Substitutions in a minibinder against a bacterial nucleotidyltransferase domain-containing protein

Target sequence: MGDRATLDKLTTTLRRYLASQSDVVAGYIFGSMAQGQAKPGGDLDVAVLLSDDLDGEARFMRRLRLGAEVEGVVGRRTDLVVLNDAPPLLQHHVLKYGRLVFERDRRARVEFEVRVGKVYADLKPMYDFHTRDLLKKIKEVGLGARRRRHSRSAEIPR

Starting binder: HLKSLLVRLIFLAYFLIPVFEYIAYKDHSKEAEEAKETIKKYVKELEELRESGKISEEKIIDFMEKIADYVDFVEEPIEEIFD

Folding the sequences together gives this model.
């Protein structure tokens, strides 16, 4: 009851605020709150896609202002991500586990999501074919090295 | 075989960079940012090892053990993203 009502209230407030910001193309919530795992009084994770009209310095300053204003209007600690500048795997995480709460320009949003999907499509086979098994091997090497160091330490006084 | 394993290790190190970027940004983690910079250093050293032609099993294992220190750090994020 409280968690759903709280999320609905935060979403409505956030949507209204983002609608007033003409350079916001789309807005998402993500993290524990979007996944139904929010704790009372927990942080709000917000992601925004900004218009391509802003350059990198303007986007950086905009992030700071947006973060402070969202926190002010929702009344809760807020981490704000500008998707235009976010790492590719964070972009993917937001799109996979987040919830779209505001959209101004559907074409721009869909084009962004397609680009993120293409990056993930490149990385997934790389992980599946080359990286997964090597990581397991490396974990085994690390565990073996720790055991050998333990065994050597126990034997050294001998 | 050693050359092939070295190339795979370089590939893995490159793969870990965006994973640490994700962790550093998402969790506001200075440790992940530092790990990212360390992995970048390892990429450079691994490339130099490959170019040298002096590839030994001992050097390969040494780098695997260095990277093993980061496996616990990246294991859950990788599973969340890719599995």
């Amino acid at each position: 009851m409280g968690d759903r009502a709280t999320l609905d209230k935060l979403t409505t407030t956030l949507r209204r605020y983002l609608a007033s910001q003409s350079d916001v193309v789309a807005g998402y919530i993500f993290g524990s709150m979007a996944q139904g795992q929010a704790k009372p009084g927990g942080d709000l994770d917000v992601a925004v896609l900004l218009s391509d009209d802003l350059d990198g310095e303007a986007r950086f300053m905009r992030r700071l202002r947006l973060g402070a204003e969202v926190e002010g209007v929702v009344g809760r600690r807020t981490d704000l991500v500008v998707l235009n500048d976010a790492p590719p795997l964070l972009q993917h995480h937001v799109l996979k586990y987040g919830r779209l709460v505001f959209e101004r320009d559907r074409r721009a949003r869909v084009e962004f999501e397609v680009r993120v999907g293409k990056v993930y499509a490149d990385l997934k086979p790389m992980y599946d074919f080359h990286t997964r098994d090597l990581l397991k091997k490396i974990k085994e090497v690390g565990l073996g090295a720790r055991r050998r160091r333990h065994s050597r330490s126990a034997e050294i006084p001998r | 075989h050693l050359k092939s394993l070295l190339v795979r290790l370089i590939f893995l190190a490159y793969f870990l960079i965006p994973v640490f970027e994700y962790i550093a940004y998402k969790d506001h983690s200075k440790e992940a940012e530092e790990a990212k910079e360390t992995i970048k250093k390892y990429v450079k050293e691994l490339e130099e090892l490959r170019e040298s032609g002096k590839i030994s099993e001992e050097k390969i294992i040494d780098f695997m053990e260095k990277i093993a220190d980061y496996v616990d750090f990246v294991e859950e994020p990788i599973e969340e993203i890719f599995d």

All structures and binding outcomes here are computer predictions, not measurements.

The binder's L5 grazes target L134, Y22 lies against target L89 and L90 and hydrogen-bonds to H93, I67 rests on target I138, and E75 forms a salt bridge with target K139. What does L5->Y/Y22->Q/I67->Y/E75->W do?

Result: Computed binding drops sharply, and the starting design remains the parent. The model cannot place this candidate reliably. Losing an aromatic ring and a charge pair could both matter, but the substitutions cannot be judged separately.

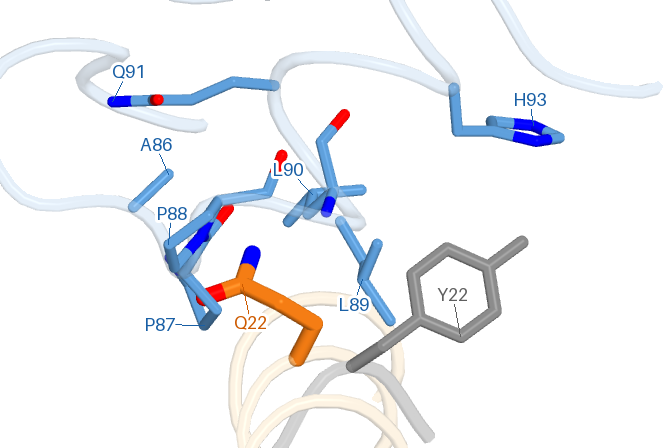
Y22->Q overlaid on the parent's pose near target L89, L90 and H93, with the old side chain gray, the new one orange and target residues blue. Here and below, any dashes link polar atoms that lie close in one sampled model; the text counts only contacts that most of the models share.

Y25, in the binder's first helix, contacts target V81, P87 and L90. How does Y25->A fare?

Result: It is predicted to be advantageous, and this candidate becomes the parent. Alanine keeps only the P87 contact. Lost contacts do not explain a gain, though the bulky ring may have kept the helix from settling comfortably.

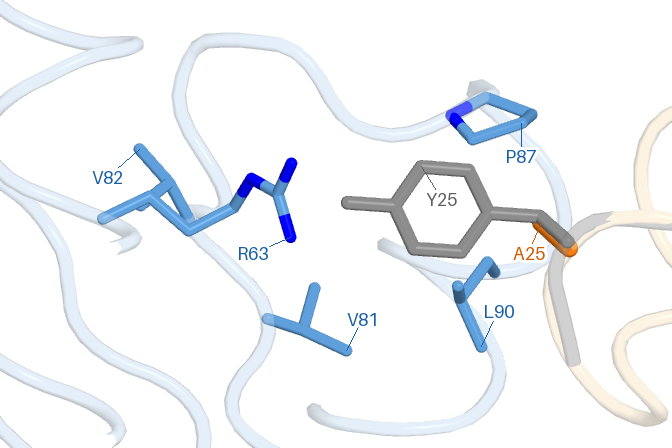
Y25->A with target V81, P87 and L90.

L5 skims target L134, F11 lies on target M126, K26 meets target L90 and H93, and I67 sits against target I138. What follows from L5->E/F11->Y/K26->L/I67->L?

Result: The modelled interface deteriorates greatly, so the parent stays. E5 brushes target K137, Y11 only just reaches M126, and L26 keeps L90 but loses H93. Binder L67 retains target I138, which binder V71 now also contacts. Weaker packing at M126 and H93 may contribute.

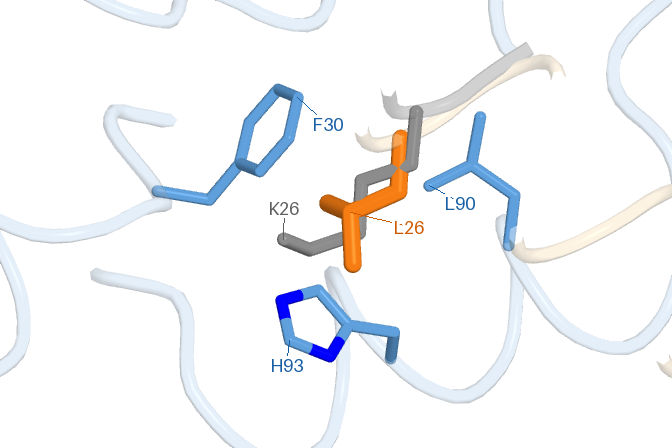
K26->L beside target L90 and H93.

V19 lightly touches target L89, K26 rests against target L90 and H93, and M64, in the third helix, spans target K137, I138 and V141. What is the effect of V19->A/K26->R/M64->I?

Result: These substitutions are expected to reduce affinity severely and are dropped. No dependable pose emerges. One possibility is that branched isoleucine cannot match the reach of flexible methionine.

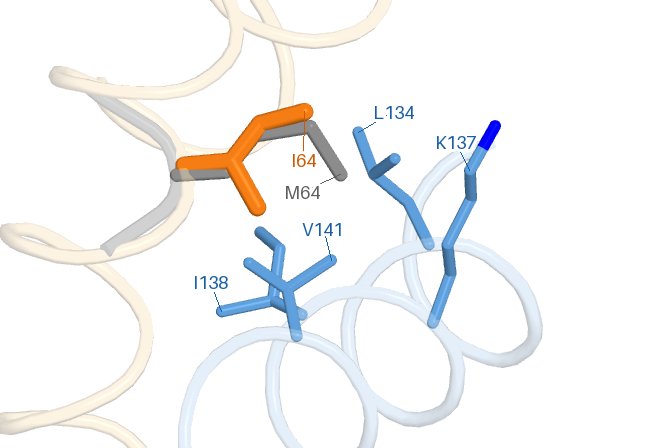
M64->I overlaid on the parent's pose near target K137, I138 and V141.

F11 contacts target M126, V19 grazes target L89, and A25 sits on target P87. How does the complex respond to F11->W/V19->D/A25->R?

Result: The set is predicted to destabilize it strongly, leaving its arrangement uncertain, and the parent is kept. Aspartate may be costly beside a leucine, and arginine restores bulk where trimming had helped.

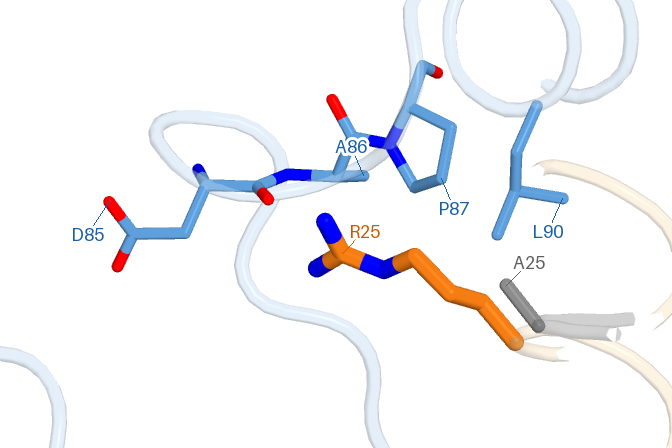
A25->R overlaid on the parent's pose near target P87 and L90.

F15 nestles among target M126, Y127 and T131, and E21 lies against target P87. H28, in a loop, skims target D79, while A68 meets target I138. What happens with F15->W/E21->L/H28->F/A68->S?

Result: Computed binding falls steeply, with no trustworthy pose, and nothing is carried forward. Tryptophan might overfill the space around position 15, while serine brings a hydroxyl to a nonpolar contact.

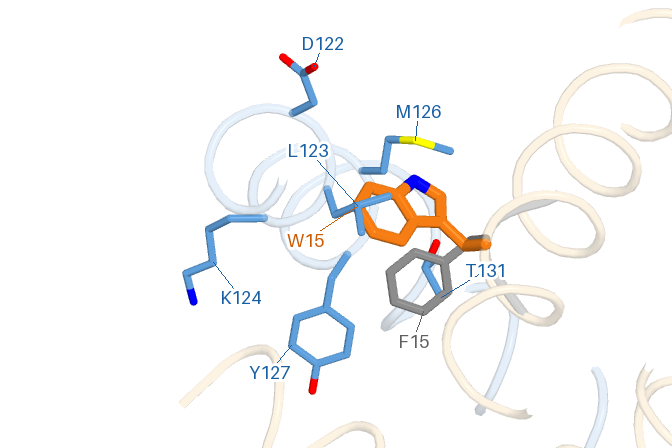
F15->W overlaid on the parent's pose among target M126, Y127 and T131.

P18 contacts target L89, and F20 has no stable partner on the target. E65 lies along target V141 and A145 and pairs with R148, while the terminal D83 pairs with target R132. What does P18->H/F20->L/E65->I/D83->G do?

Result: The modelled interface improves, making this the new parent. H18 only grazes target L89, I65 rests on A145, and L20 and G83 make no steady contact. Both salt bridges disappear, but binder L12 gains target I138. Removing a proline may regularize the first helix, and isoleucine may suit the nonpolar A145, though neither effect is isolated.

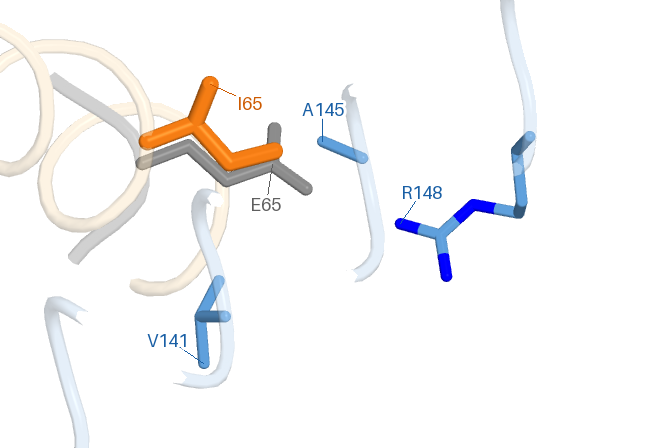
E65->I near target V141, A145 and R148.

L16, in the first helix, makes only glancing contact with target L135. How does L16->H fare?

Result: It is predicted to be highly damaging and is discarded. The model finds no convincing placement for the binder. This substitution acts alone, so a faint contact can evidently mark a sensitive position. Polar histidine probably disrupts a hydrophobic environment, either at the interface or within the binder.

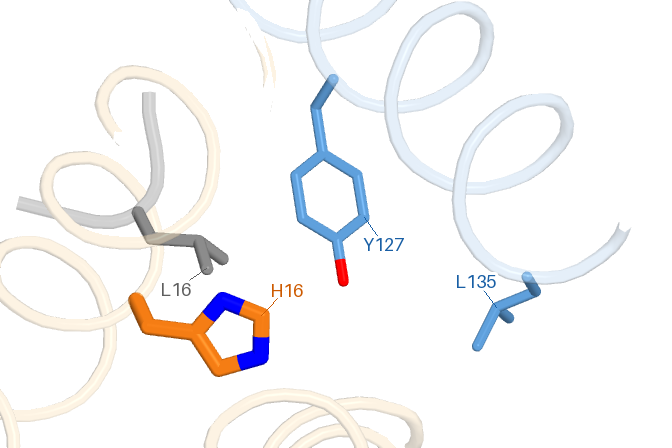
L16->H overlaid near target Y127 and L135.

Y22 contacts target L89, L90 and H93, hydrogen-bonding to the histidine. I23 has no consistent target contact, and I78 leans on target Y127. What comes of Y22->F/I23->V/I78->M?

Result: Computed binding goes down, and the parent stands. F22 preserves the packing but loses the hydrogen bond, V23 stays out of contact, and M78 reaches target L135 as well as Y127. The added contact brings no net benefit, and the cause of the decline is unresolved.

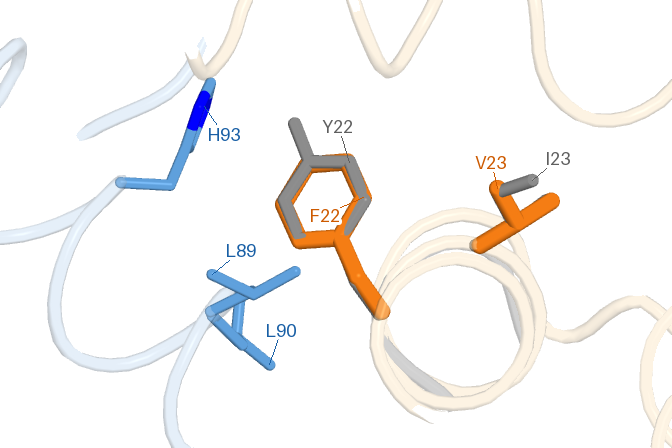
Y22->F/I23->V with target L89, L90 and H93.

L5 brushes target L134, H28 hydrogen-bonds to target D79, M64 covers target I138 and V141, and I65 meets target A145. What is the effect of L5->R/H28->L/M64->K/I65->V?

Result: The set is expected to reduce affinity and is not kept. R5 loses steady contact, L28 merely skims target R63, K64 retains only I138, and V65 grazes V141. Elsewhere, binder A68 leaves target I138, binder I81 loses its backbone hydrogen bond to target Y120, and binder D72 switches its salt bridge from target K139 to R146. This suggests that the third helix shifts as its nonpolar face is weakened.

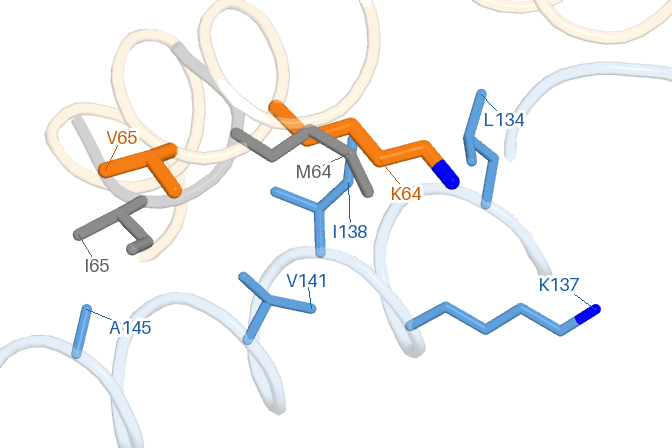
M64->K/I65->V near target I138, V141 and A145.

Y22 lies against target L89, L90 and H93, with a hydrogen bond to H93. What does Y22->F do by itself?

Result: It is predicted to be tolerated, with essentially no change, and the parent keeps tyrosine. Phenylalanine preserves the packing, and binder E80 gains contact with target H93. The ring therefore seems to matter more than the hydroxyl, which points to I23->V or I78->M in the earlier decline.

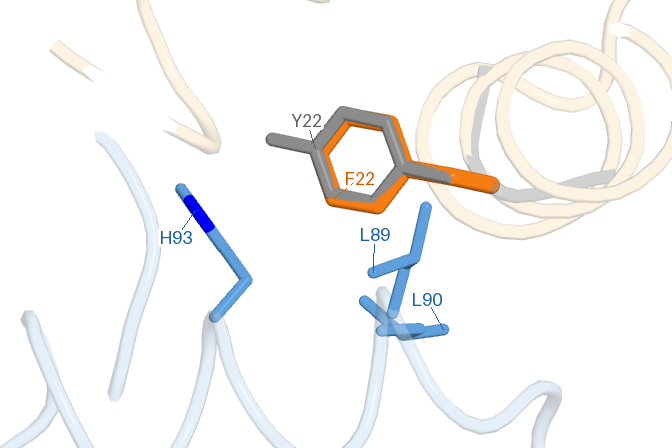
Y22->F with target L89, L90 and H93.

K26 meets target L90 and H93, and I78 meets target Y127. I81 contacts target L89, and F82 sits among target Y120, L123, K124 and Y127, their backbones hydrogen-bonding to Y120 and K124 respectively. How does K26->Q/I78->F/I81->F/F82->Y fare?

Result: The modelled interface deteriorates badly, no reliable pose is found, and the parent is retained. Enlarging several neighbors at the binder's C-terminal end may crowd a closely fitted region.

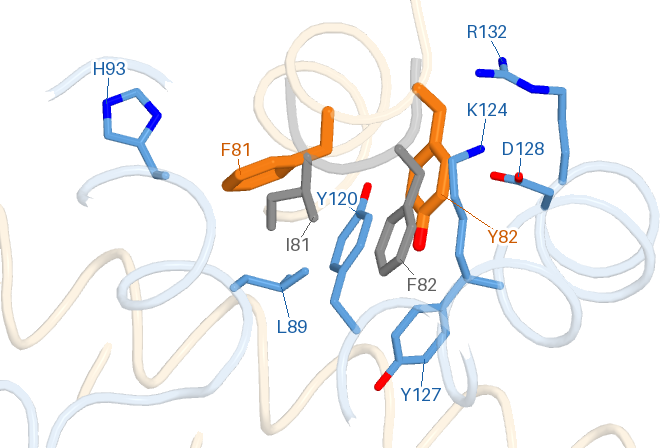
I81->F/F82->Y near target L89, Y120, K124 and Y127.

K3 has no lasting target contact, I61 just reaches target V141, and D72 forms a salt bridge with target K139. What follows from K3->L/I61->E/D72->E?

Result: The combination is predicted to stabilize the complex and becomes the parent. E61 lies against target V141 and forms a salt bridge with R148, while L3 and E72 have no steady target partners. Giving R148 an acidic partner again, as binder E65 once was, plausibly explains the gain, although I61->E is not tested alone.

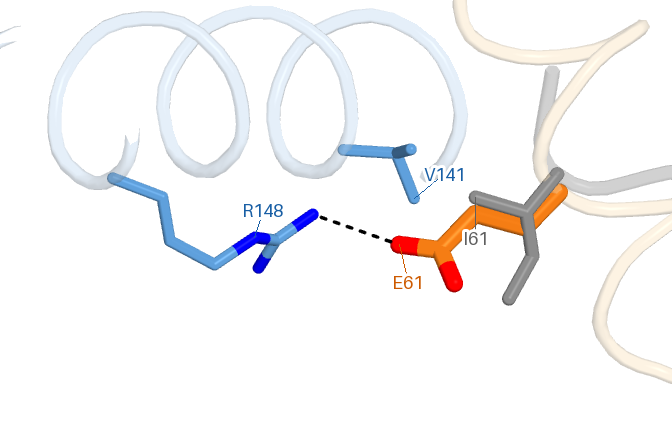
I61->E with target V141 and R148.

L9 grazes target L134 and I138, E21 rests on target P87, and E79 brushes target Y127. I81 contacts target L89 and makes a backbone hydrogen bond to Y120. What happens with L9->E/E21->R/E79->R/I81->V?

Result: Computed binding goes down a long way, the binder's position becomes uncertain, and the parent stays. A charge beside nonpolar L134 and I138 is one suspect, alongside the charge reversals and the shorter side chain at 81.

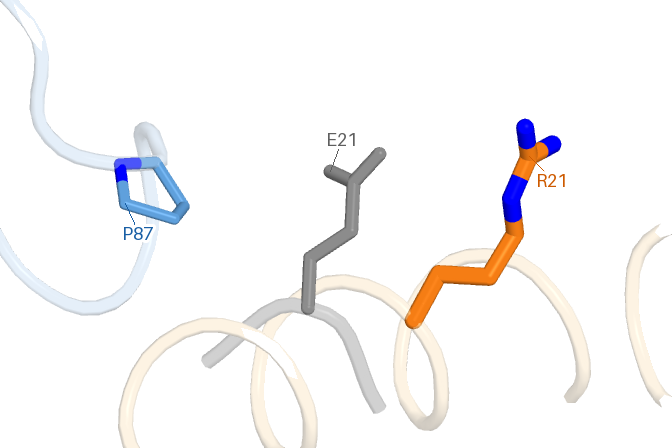
E21->R overlaid on the parent's pose beside target P87.

L9 lightly touches target L134 and I138, A68 sits against target I138, and I78 against target Y127. I81 meets target L89 and, through its backbone, Y120. What does L9->Q/A68->L/I78->V/I81->M do?

Result: It is expected to reduce affinity greatly and is set aside without a credible pose. Leucine may be too large for position 68, and glutamine too polar for position 9, but no single cause can be assigned.

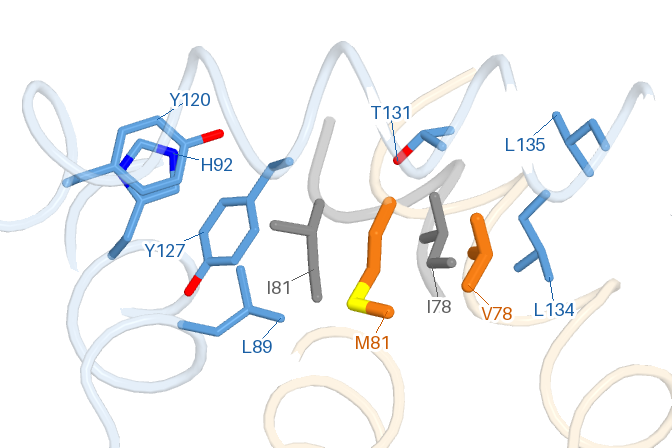
I78->V/I81->M near target L89, Y120 and Y127.

Y22 contacts target L89 and L90 and hydrogen-bonds to H93. I39, in the second helix, and F63, in the third, have no steady target contacts. How does Y22->F/I39->L/F63->Y fare?

Result: The set is predicted to be damaging, so the parent is unchanged. F22 again keeps its packing without the hydrogen bond, and binder E80 gains target H93. Since Y22->F was neutral in an earlier parent, the other substitutions may disturb the binder's own fold, which target contacts would not reveal.

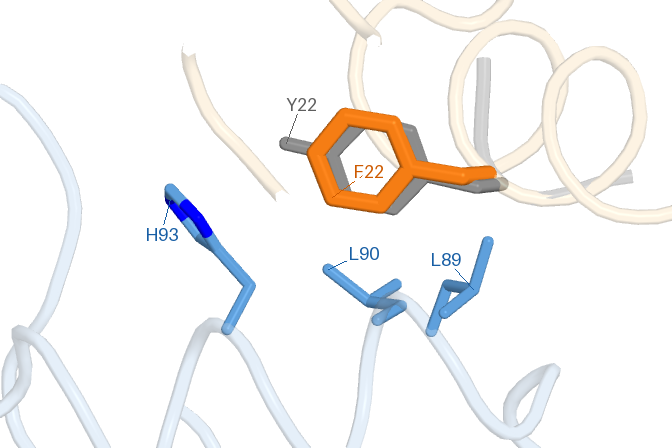
Y22->F beside target L89, L90 and H93.

The best design carries K3->L/P18->H/F20->L/Y25->A/I61->E/E65->I/D72->E/D83->G. Its computed binding is far above that of the starting design, and its interface is modelled with confidence.

Final binder: HLLSLLVRLIFLAYFLIHVLEYIAAKDHSKEAEEAKETIKKYVKELEELRESGKISEEKIEDFMIKIADYVEFVEEPIEEIFG

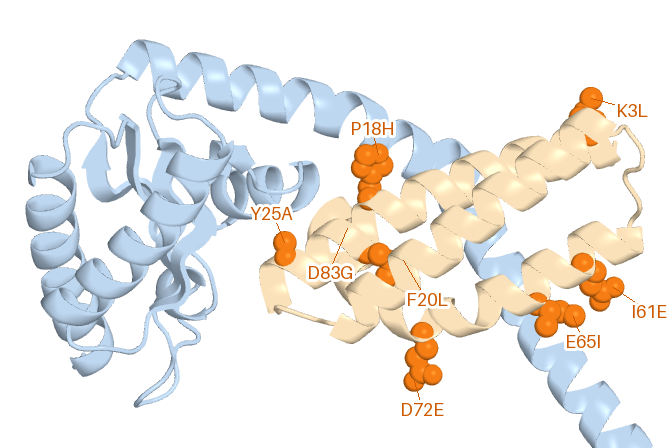
The whole final complex, with the target pale blue, the binder pale orange and the side chains that differ from the start as orange spheres.

The predictions favor a largely hydrophobic surface built from the binder's first and third helices. In the first, L12 contacts target T131, L134, L135 and I138, and F15 fits against target M126, Y127 and T131. Position 22 suits tyrosine or phenylalanine against target L89, L90 and H93. Position 25 does better with alanine than tyrosine beside target P87, and position 16 with leucine than histidine.

In the third helix, nonpolar M64, I67 and A68 gather around target I138, with I65 on target A145. I78, I81 and F82 cover the region around target L89, Y120 and Y127. Polar contacts complete the interface: binder E61 with target R148, E75 with target K139, and H28 with target D79.

The predictions argue against polar residues at the nonpolar positions, and for caution in resizing the C-terminal side chains or replacing K26. Most of these warnings come from combined substitutions, so they are less certain than the lessons at positions 16, 22 and 25.